Shaping a nanobody against a DUF4265 domain-containing protein

The target is a DUF4265 domain-containing protein from Micromonosporaceae, and the sequence used may be just one domain of it. The binder is a nanobody, numbered sequentially along its chain rather than by an antibody scheme.

Target sequence: MHYVHVEAVRWIDEDWPGWVEVHLNEADGTVVSLIDKVPVFDDADRLAPGVEFPVGLEFPCDVLEWARDQVGNRLAVIRLHFSVEDENGRTIFTVGASTLTSRP

Starting nanobody: EVQLVESGGGLVQPGGSLRLSCAASDYTSSIDLIGWYRQAPGKGREFVAAIFWFDRTKYADSVKGRFTISRDNSKNTVYLQMNSLRAEDTAVYYCAASPRKKIGKLYWGQGTQVTVSS

The two are predicted to dock like this:
Amino acid sequence: MHYVHVEAVRWIDEDWPGWVEVHLNEADGTVVSLIDKVPVFDDADRLAPGVEFPVGLEFPCDVLEWARDQVGNRLAVIRLHFSVEDENGRTIFTVGASTLTSRP
Amino acid sequence: EVQLVESGGGLVQPGGSLRLSCAASDYTSSIDLIGWYRQAPGKGREFVAAIFWFDRTKYADSVKGRFTISRDNSKNTVYLQMNSLRAEDTAVYYCAASPRKKIGKLYWGQGTQVTVSS
Repeated sequence: MHYVHVEAVRWIDEDWPGWVEVHLNEADGTVVSLIDKVPVFDDADRLAPGVEFPVGLEFPCDVLEWARDQVGNRLAVIRLHFSVEDENGRTIFTVGASTLTSRP
Repeated sequence: EVQLVESGGGLVQPGGSLRLSCAASDYTSSIDLIGWYRQAPGKGREFVAAIFWFDRTKYADSVKGRFTISRDNSKNTVYLQMNSLRAEDTAVYYCAASPRKKIGKLYWGQGTQVTVSS
């Protein structure tokens, strides 16, 4: 299973279930804003009331394609799990391979 | 608009068990989270447990190991099995449903009383 590094950066609504803004960095420097319920992003209970932002999170994704940029850096085209999407409905992003981890 | 109907509350002795039910109707295909809050007299509402449409569950630390949330997909019904009940579990238990993509929106049931007393 692949995970992409993201950062929760602020509360949108602190009342349960909680809503947060999470940033995902695309390989071209674009910062993507993802807004959803805390339990969608946080399976390890790291987003509790009073937490100081930013909070690094690992979010599950599928790698659809591996690629390289013009200078040879490794990239991945990923699809986010749980139908998480940006403000335009996108669920597929291009990230640097260094932002990914794998778990057994 | 989602309609939520709770049942299963009552009076039970310490150490006893109860099973709460929450039936969701009228709008279930747009709901991605159903869960339970409780409110004791003189206190604010407290999260108890929740289940997502992709079967992830969450529990408050105070109930882990004693309470189990589950879902019957065929009936759009969520259950809260409460075992090893303590006086501190006495509260009105509310079912809550969170729709997909409506930030901050919760639908609430009317609540069911759980009383744990000798």

The site spans several target loops, strand segments and a short helix. It offers nonpolar side chains (Ile12, Trp16, Pro17, Trp19, Pro39, Val40, Phe82), several acidic ones (Asp36, Asp43, Asp45, Glu85) and the basic Lys37. All structures and binding outcomes here are computational estimates, and none has been measured. Each step alters the best design so far, called the parent.

1. Does Phe52→Asp/Arg56→Lys, in CDR2, bring about stronger binding than the parent's? No, predicted binding is about the same, and the parent stays. Phe52 packs against target Pro39, which the small, charged Asp only grazes. Arg56 hydrogen-bonds to the backbone of target Pro39 and Val40 and lies against Phe82, whereas Lys forms a salt bridge with target Asp43. The new charge pair may offset the lost contacts.

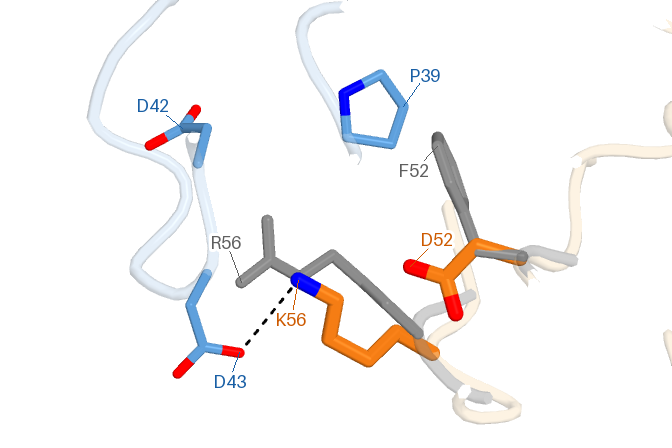
Arg56→Lys and Phe52→Asp near target Pro39, Asp42 and Asp43, with the old binder laid onto the new pose, old side chains in gray, new ones in orange and target residues in blue. Only one of the repeated predictions is pictured each time, with dashes for its possible hydrogen bonds; the text goes by what most predictions agree on, which may be fewer bonds.

2. Does Phe52→Tyr/Pro99→Ser/Lys102→Asn/Ile103→Leu make the nanobody a better binder? No, it is predicted to be a worse one. In the parent, Phe52 rests on target Pro39, while in CDR3 the Pro99 backbone hydrogen-bonds to target Lys37, Lys102 brushes Trp19, and Ile103 packs against Ile12 and Trp19. The variant cannot be placed reliably, so its contacts are unknown. Replacing the rigid proline may loosen CDR3, but any of the changes could be responsible.

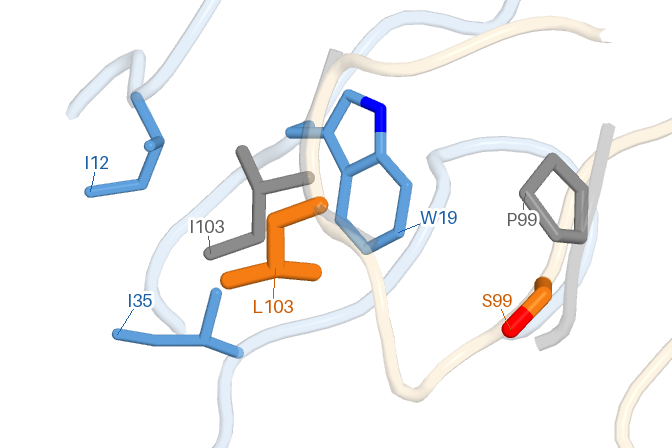
Ile103→Leu and Pro99→Ser, with target Ile12, Trp19 and Ile35.

3. Does the Arg56→Glu/Lys101→Phe/Leu106→Ile variant hold onto the target as well as the parent? No, it is expected to hold on less well, and its position is uncertain. Phe cannot keep the salt bridge from CDR3's Lys101 to target Glu85, and Ile reshapes a CDR3 side chain that lies on target Trp16. Glu56 cannot donate arginine's hydrogen bonds to the target backbone, and its negative charge may be repelled by target Asp43.

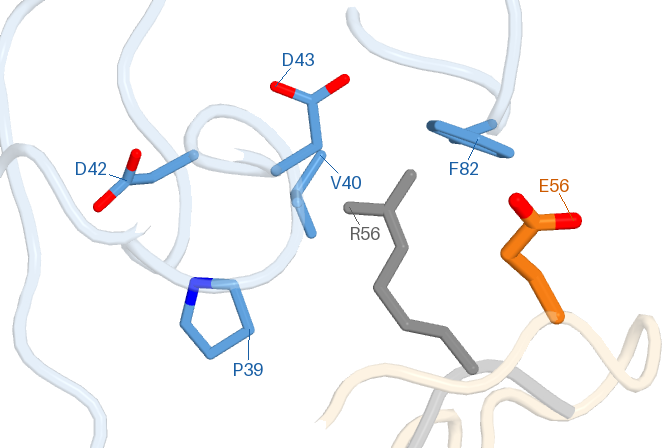
Arg56→Glu, with target Pro39, Val40, Asp42, Asp43 and Phe82.

4. Does Leu33→Tyr/Ala50→Pro/Ser98→Asp/Arg100→Ile strengthen binding? No, predicted binding weakens, and no dependable pose emerges. In the parent, Leu33 in CDR1 and Ala50 in CDR2 both contact target Trp16. In CDR3, Ser98 hydrogen-bonds to target Lys37, and Arg100 pairs with target Asp36 and bonds to the Ser83 backbone. Ile cannot make those polar contacts, and Tyr or Pro might disturb the fit around Trp16, though the causes cannot be separated.

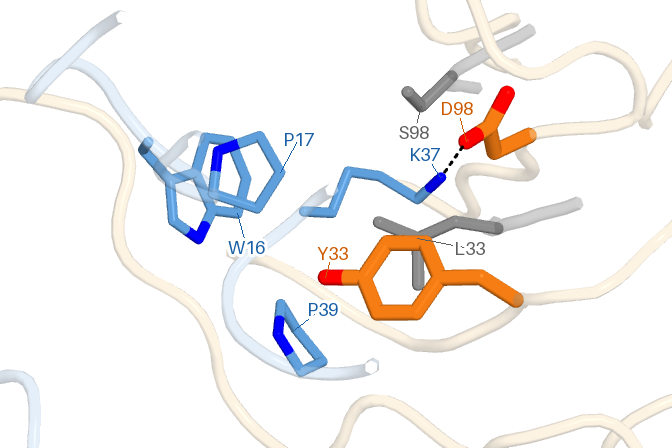
Leu33→Tyr and Ser98→Asp, with target Trp16, Pro17, Lys37 and Pro39.

5. Does Gly35→Trp/Phe52→Leu/Arg56→Lys make this a better binder? Yes, the prediction improves, and this becomes the parent. Gly35 in CDR1 has no steady contact, whereas Trp packs against target Trp16, which framework Tyr37 no longer touches. Leu52 covers target Val40 as well as Pro39. Lys56 keeps a hydrogen bond to the target's Pro39 backbone and gains a salt bridge with Asp43. Lys56 brings no net gain alongside Asp52 in step 1, so the added nonpolar packing plausibly matters.

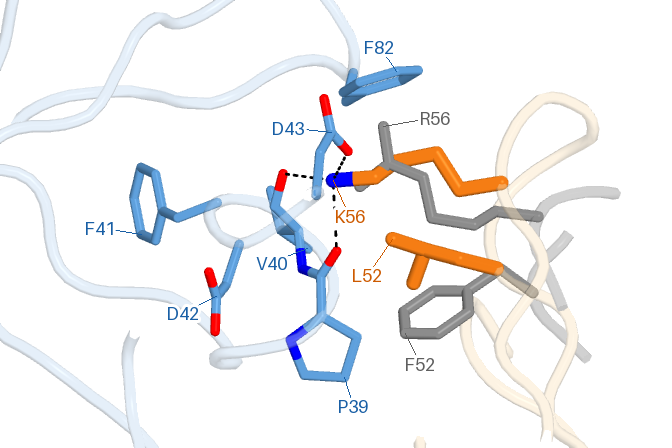
Arg56→Lys and Phe52→Leu, with target Pro39, Val40, Asp43 and Phe82 among the residues drawn.

6. Does the Leu33→Gly/Trp35→Leu/Leu52→Pro/Lys58→Ser variant hold on as well as its parent? No, its predicted hold is far weaker, with no trustworthy pose. In the parent, Leu33 lies against target Pro17 and Lys37, Trp35 against Trp16, and Leu52 against Pro39 and Val40. Lys58 in CDR2 touches target Trp16 and pairs with Asp45. Every replacement is smaller, so together they probably hollow out the binding surface.

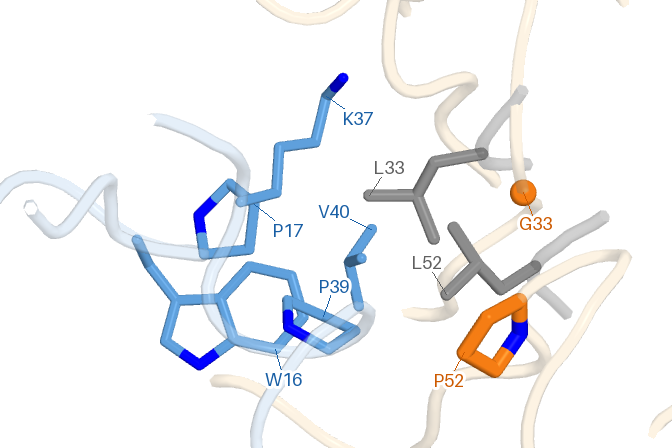
Leu33→Gly and Leu52→Pro, with target Trp16, Pro17, Lys37, Pro39 and Val40.

7. Does Leu52→Ile/Ser98→Arg/Pro99→Leu bring about stronger binding? No, predicted binding falls sharply, and the nanobody finds no convincing position. Ile alters the shape of the side chain on target Pro39 and Val40. The parent's Ser98 and Pro99 backbone both hydrogen-bond to target Lys37, so Arg98 would put bulk and positive charge beside a lysine. That is a plausible cause, though not an isolated one.

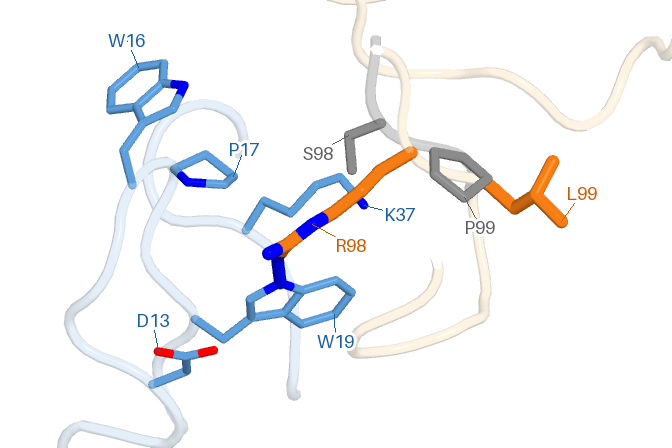
Ser98→Arg and Pro99→Leu, with target Asp13, Trp16, Pro17, Trp19 and Lys37.

8. Does Lys56→Glu/Ser98→Trp make a better binder? No, it is predicted to be a far worse one, again without a reliable pose. Lys56 bonds to the target's Pro39 backbone and pairs with Asp43, and Glu would turn that attraction into repulsion. Trp98 puts a large ring system where a small serine hydrogen-bonds to target Lys37, which suggests crowding. Either change could account for the loss.

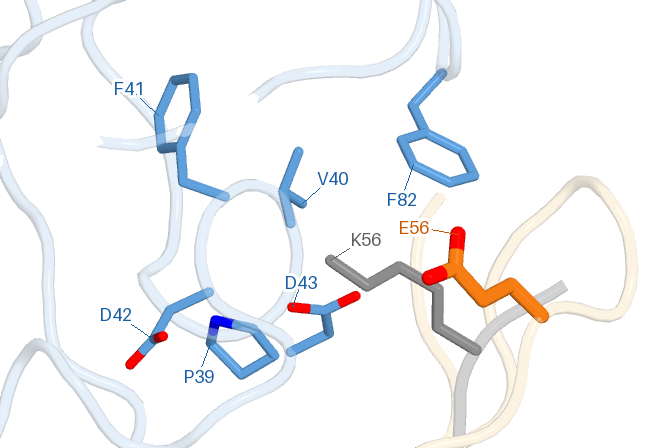
Lys56→Glu, with the target stretch from Pro39 to Asp43, and Phe82.

9. Does the Lys58→Leu/Arg100→Lys variant hold onto the target as well as before? Yes, and it is predicted to do even better, so it becomes the parent. Leu58 gives up lysine's contacts with target Trp16 and Asp45 to pack against Pro39. Arg100 pairs with target Asp36 and bonds to the Phe82 and Ser83 backbone, whereas Lys100 makes only glancing contacts. Elsewhere, the binder's Trp53 settles on target Phe82, and Ser98 loses its hydrogen bond. The new packing may outweigh the polar losses, but the contacts do not clearly explain the gain.

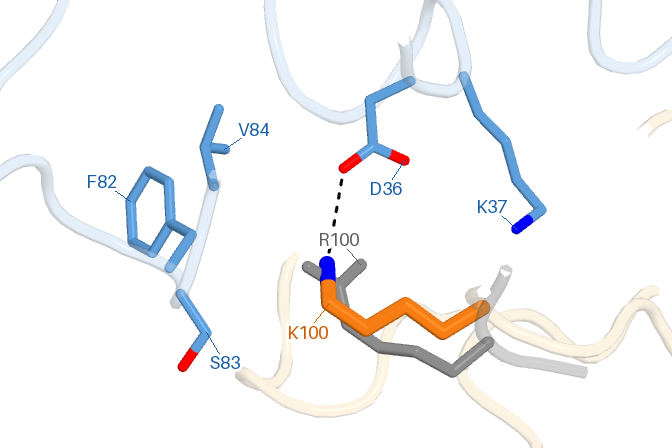
Arg100→Lys, with target Asp36, Lys37, Phe82, Ser83 and Val84.

10. Does Phe54→Lys/Lys56→Leu, in CDR2, give stronger binding than the parent's? No, predicted binding weakens. Phe54 packs against target Val40 and Phe82, whereas Lys54 finds no steady partner. Lys56 bonds to the target backbone at Pro39 and Asp42 and pairs with Asp43, whereas Leu56 only skims Pro39. Despite some new contacts elsewhere, the charged and nonpolar side chains each seem to land where the other kind is needed.

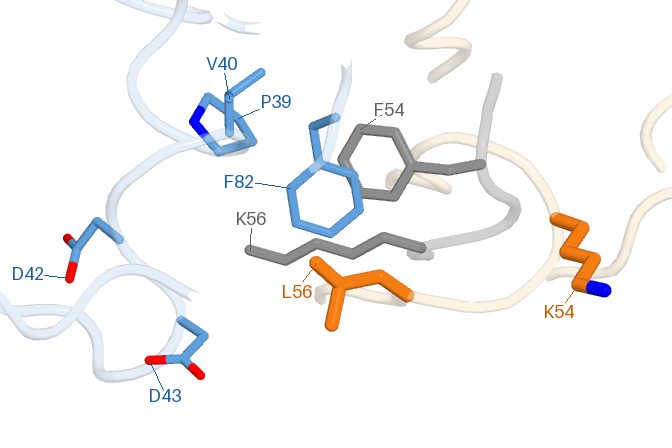
Lys56→Leu and Phe54→Lys, with target Pro39, Val40, Asp42, Asp43 and Phe82.

11. Does Leu33→Phe/Leu58→Val make the nanobody a better binder? No, the prediction is worse. Phe33 adds target Trp16 and Pro39 to leucine's contacts with Pro17 and Lys37, but the shorter Val58 no longer reaches Pro39. Although other contacts appear, the binder's Lys56 loses both hydrogen bonds to the target backbone. The rigid ring or the shortened side chain may shift how CDR2 sits, so touching more residues need not mean a better fit.

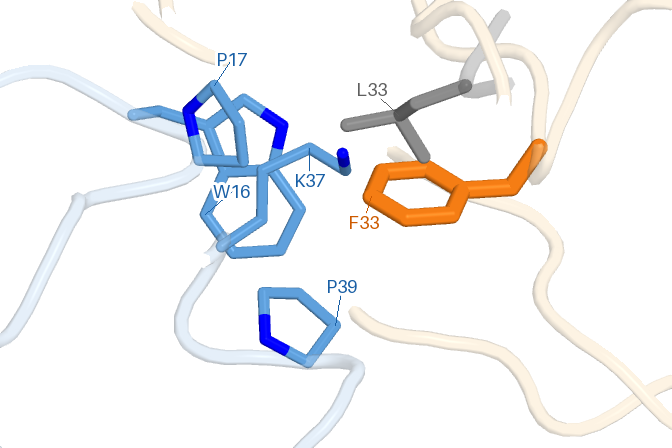
Leu33→Phe, with target Trp16, Pro17, Lys37 and Pro39.

12. Does the Leu33→Glu/Pro99→Val variant keep the parent's hold on the target? No, it is expected to hold on far less well, and its placement is unreliable. Leu33 packs against target Pro17 and Lys37. Glu might pair with that lysine, but burying a charge beside the proline is probably costly. The branched Val99 may also reshape the backbone that hydrogen-bonds to target Lys37.

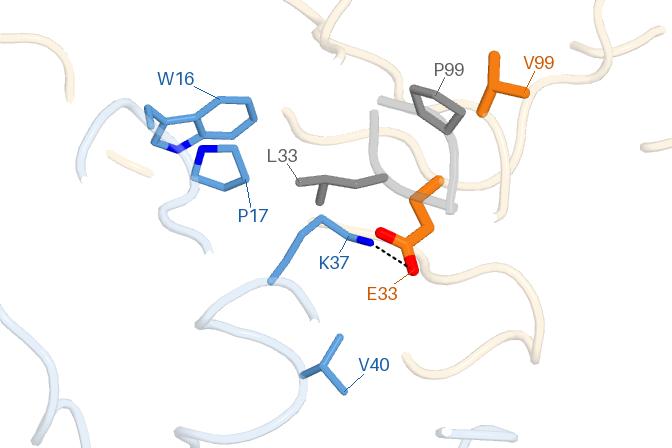
Leu33→Glu and Pro99→Val, with target Trp16, Pro17, Lys37 and Val40.

13. Does Ser98→Ala/Pro99→Leu bring about stronger binding? Yes, stronger binding is predicted, and this becomes the parent. Ser98 by now only rests against target Lys37, whereas Ala packs on target Trp19, so the hydroxyl seems dispensable. Leu99 keeps the backbone hydrogen bond to Lys37. The binder's Lys100 gains a bond to the target's Ser83 backbone, while Ile103 loses touch with target Ile12. Leu99 also appears in step 7, which suggests that the loss there arises from its companion changes or the different parent.

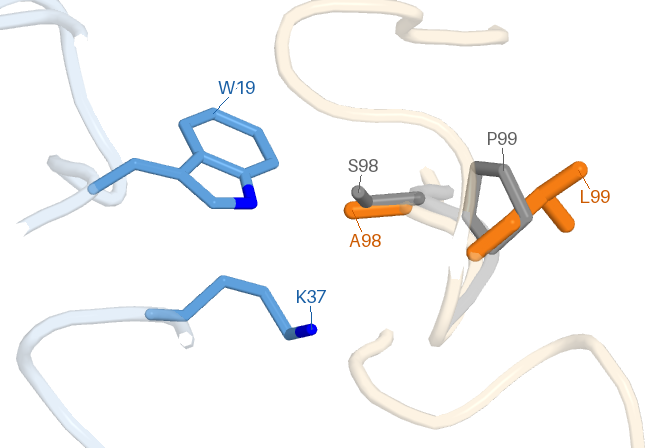
Ser98→Ala and Pro99→Leu, with target Trp19 and Lys37.

14. Does Leu33→Met/Lys101→Tyr/Lys102→Glu/Leu106→Val make a better binder? Yes, it is predicted to, and it becomes the parent. Met33 reaches the same target residues as Phe33 in step 11, namely Trp16, Pro17, Lys37 and Pro39, but its flexible chain may fit more easily. Tyr101 replaces the salt bridge to target Glu85 with a hydrogen bond and packing. Val106 packs on target Trp19, which leucine only grazes, while Glu102 remains as marginal as Lys102. The binder's Trp35 and Leu52 pick up target Pro17 and Val40, respectively, and Leu99 loses its backbone bond. Broader packing is a likely explanation, with no single change taking the credit.

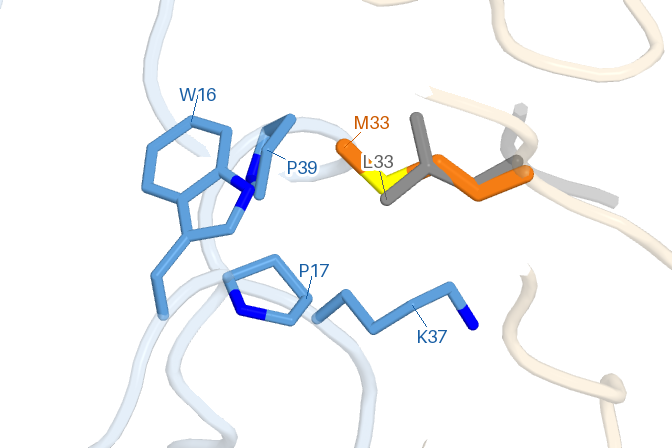
Leu33→Met, with target Trp16, Pro17, Lys37 and Pro39.

15. Does the Trp35→Leu/Trp53→His variant hold on as well as before? No, its predicted hold is much weaker. Leu35 still meets target Trp16 but loses Pro17. In CDR2, the smaller, more polar His53 only brushes target Phe82, against which Trp packs. The binder's Phe54 also leaves target Val40, and Lys56 loses its bond to the Asp42 backbone. One or both large rings probably help seat the surrounding interface.

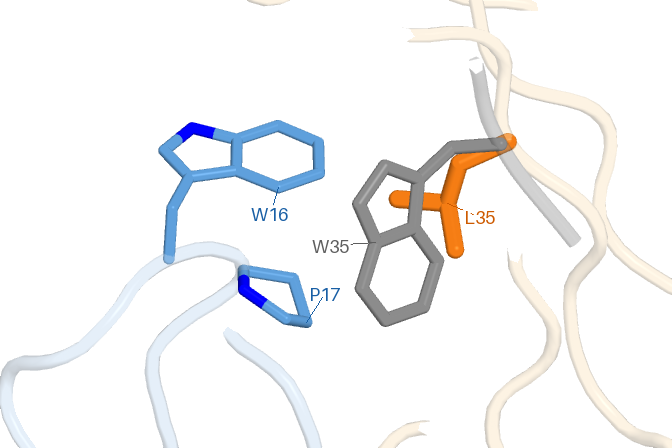
Trp35→Leu, with target Trp16 and Pro17.

16. Does Ile34→Val/Trp35→Gly/Lys100→Arg/Tyr101→Gly strengthen binding? No, predicted binding weakens. Position 34 in CDR1 has no steady target contact either way. Gly35 all but loses tryptophan's packing on target Trp16 and Pro17, Arg100 fails to keep the bond to the Ser83 backbone, and Gly101 leaves Glu85 behind. The binder's Ala96 and Val106 gain contact with target Trp16, and Trp53 with Val40, but these apparently do not make up the difference.

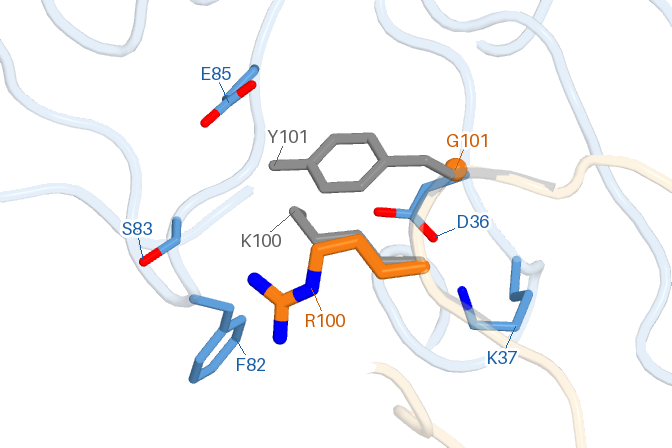
Lys100→Arg and Tyr101→Gly, with target Asp36, Lys37, Phe82, Ser83 and Glu85.

17. Does Lys56→Arg/Ile103→Met make this a better binder? No, it is predicted to be a worse one. Arg56 keeps the salt bridge to target Asp43 and the bond to the Pro39 backbone, while its other backbone bond moves from Asp42 to Val40. Met103 adds target Ile12 to isoleucine's contacts with Trp19 and Ile35. These contacts do not explain the decline.

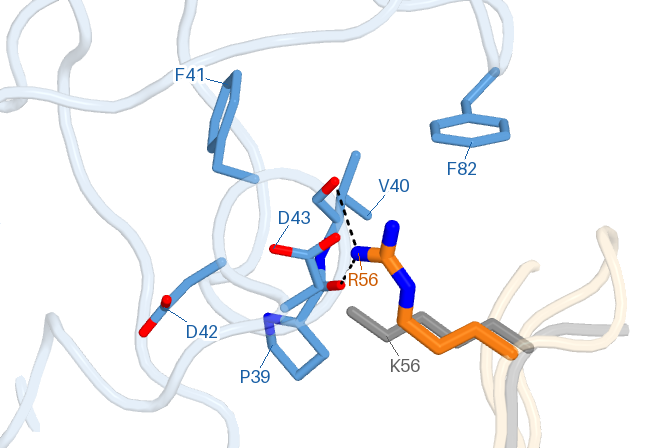
Lys56→Arg, with the target stretch from Pro39 to Asp43, and Phe82.

The best design overall comes from step 14 and carries the changes of steps 5, 9, 13 and 14. It is predicted to bind far better than the starting nanobody, with moderate confidence in the modelled interface.

Final nanobody: EVQLVESGGGLVQPGGSLRLSCAASDYTSSIDMIWWYRQAPGKGREFVAAILWFDKTLYADSVKGRFTISRDNSKNTVYLQMNSLRAEDTAVYYCAAALKYEIGKVYWGQGTQVTVSS

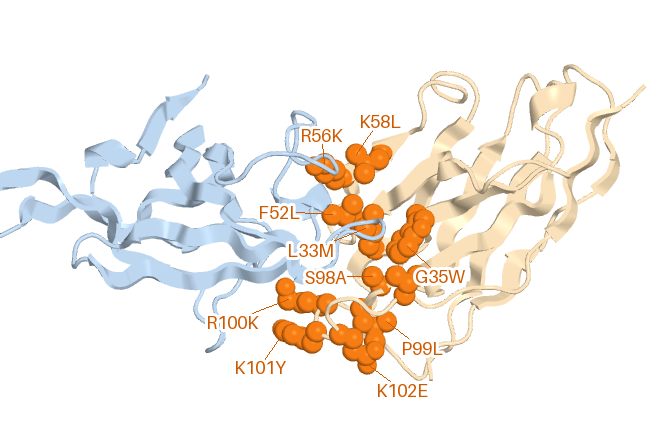
The whole final complex, with the target in pale blue, the binder in pale orange and the side chains that differ from the start as orange spheres.

What does this target want from a binder? Since every step combines changes, the preferences at single positions are inferences, but the predictions favor broad nonpolar coverage. Target Trp16 and Pro17 are best met by a large aromatic at binder position 35 and a flexible hydrophobic side chain such as Met at 33, with framework Phe47 alongside. Target Pro39, Val40 and Phe82 suit leucines at 52 and 58 and aromatics at 53 and 54. Target Trp19 suits a small Ala at 98 and the aliphatic Ile103 and Val106.

Among polar contacts, the predictions favor Lys at binder position 56, facing target Asp43 and the nearby backbone. The best design also has Lys100 at the target's Ser83 backbone, Tyr101 at Glu85, and the unchanged Asp32 paired with Lys37. Its salt bridges to target Asp36 and Asp45 are gone, so those appear expendable. The predictions argue against acidic or nonpolar residues at 56, bulk or charge at 98, Gly, Glu or aromatic rings at 33, and smaller replacements for the aromatics at 35, 53 and 54.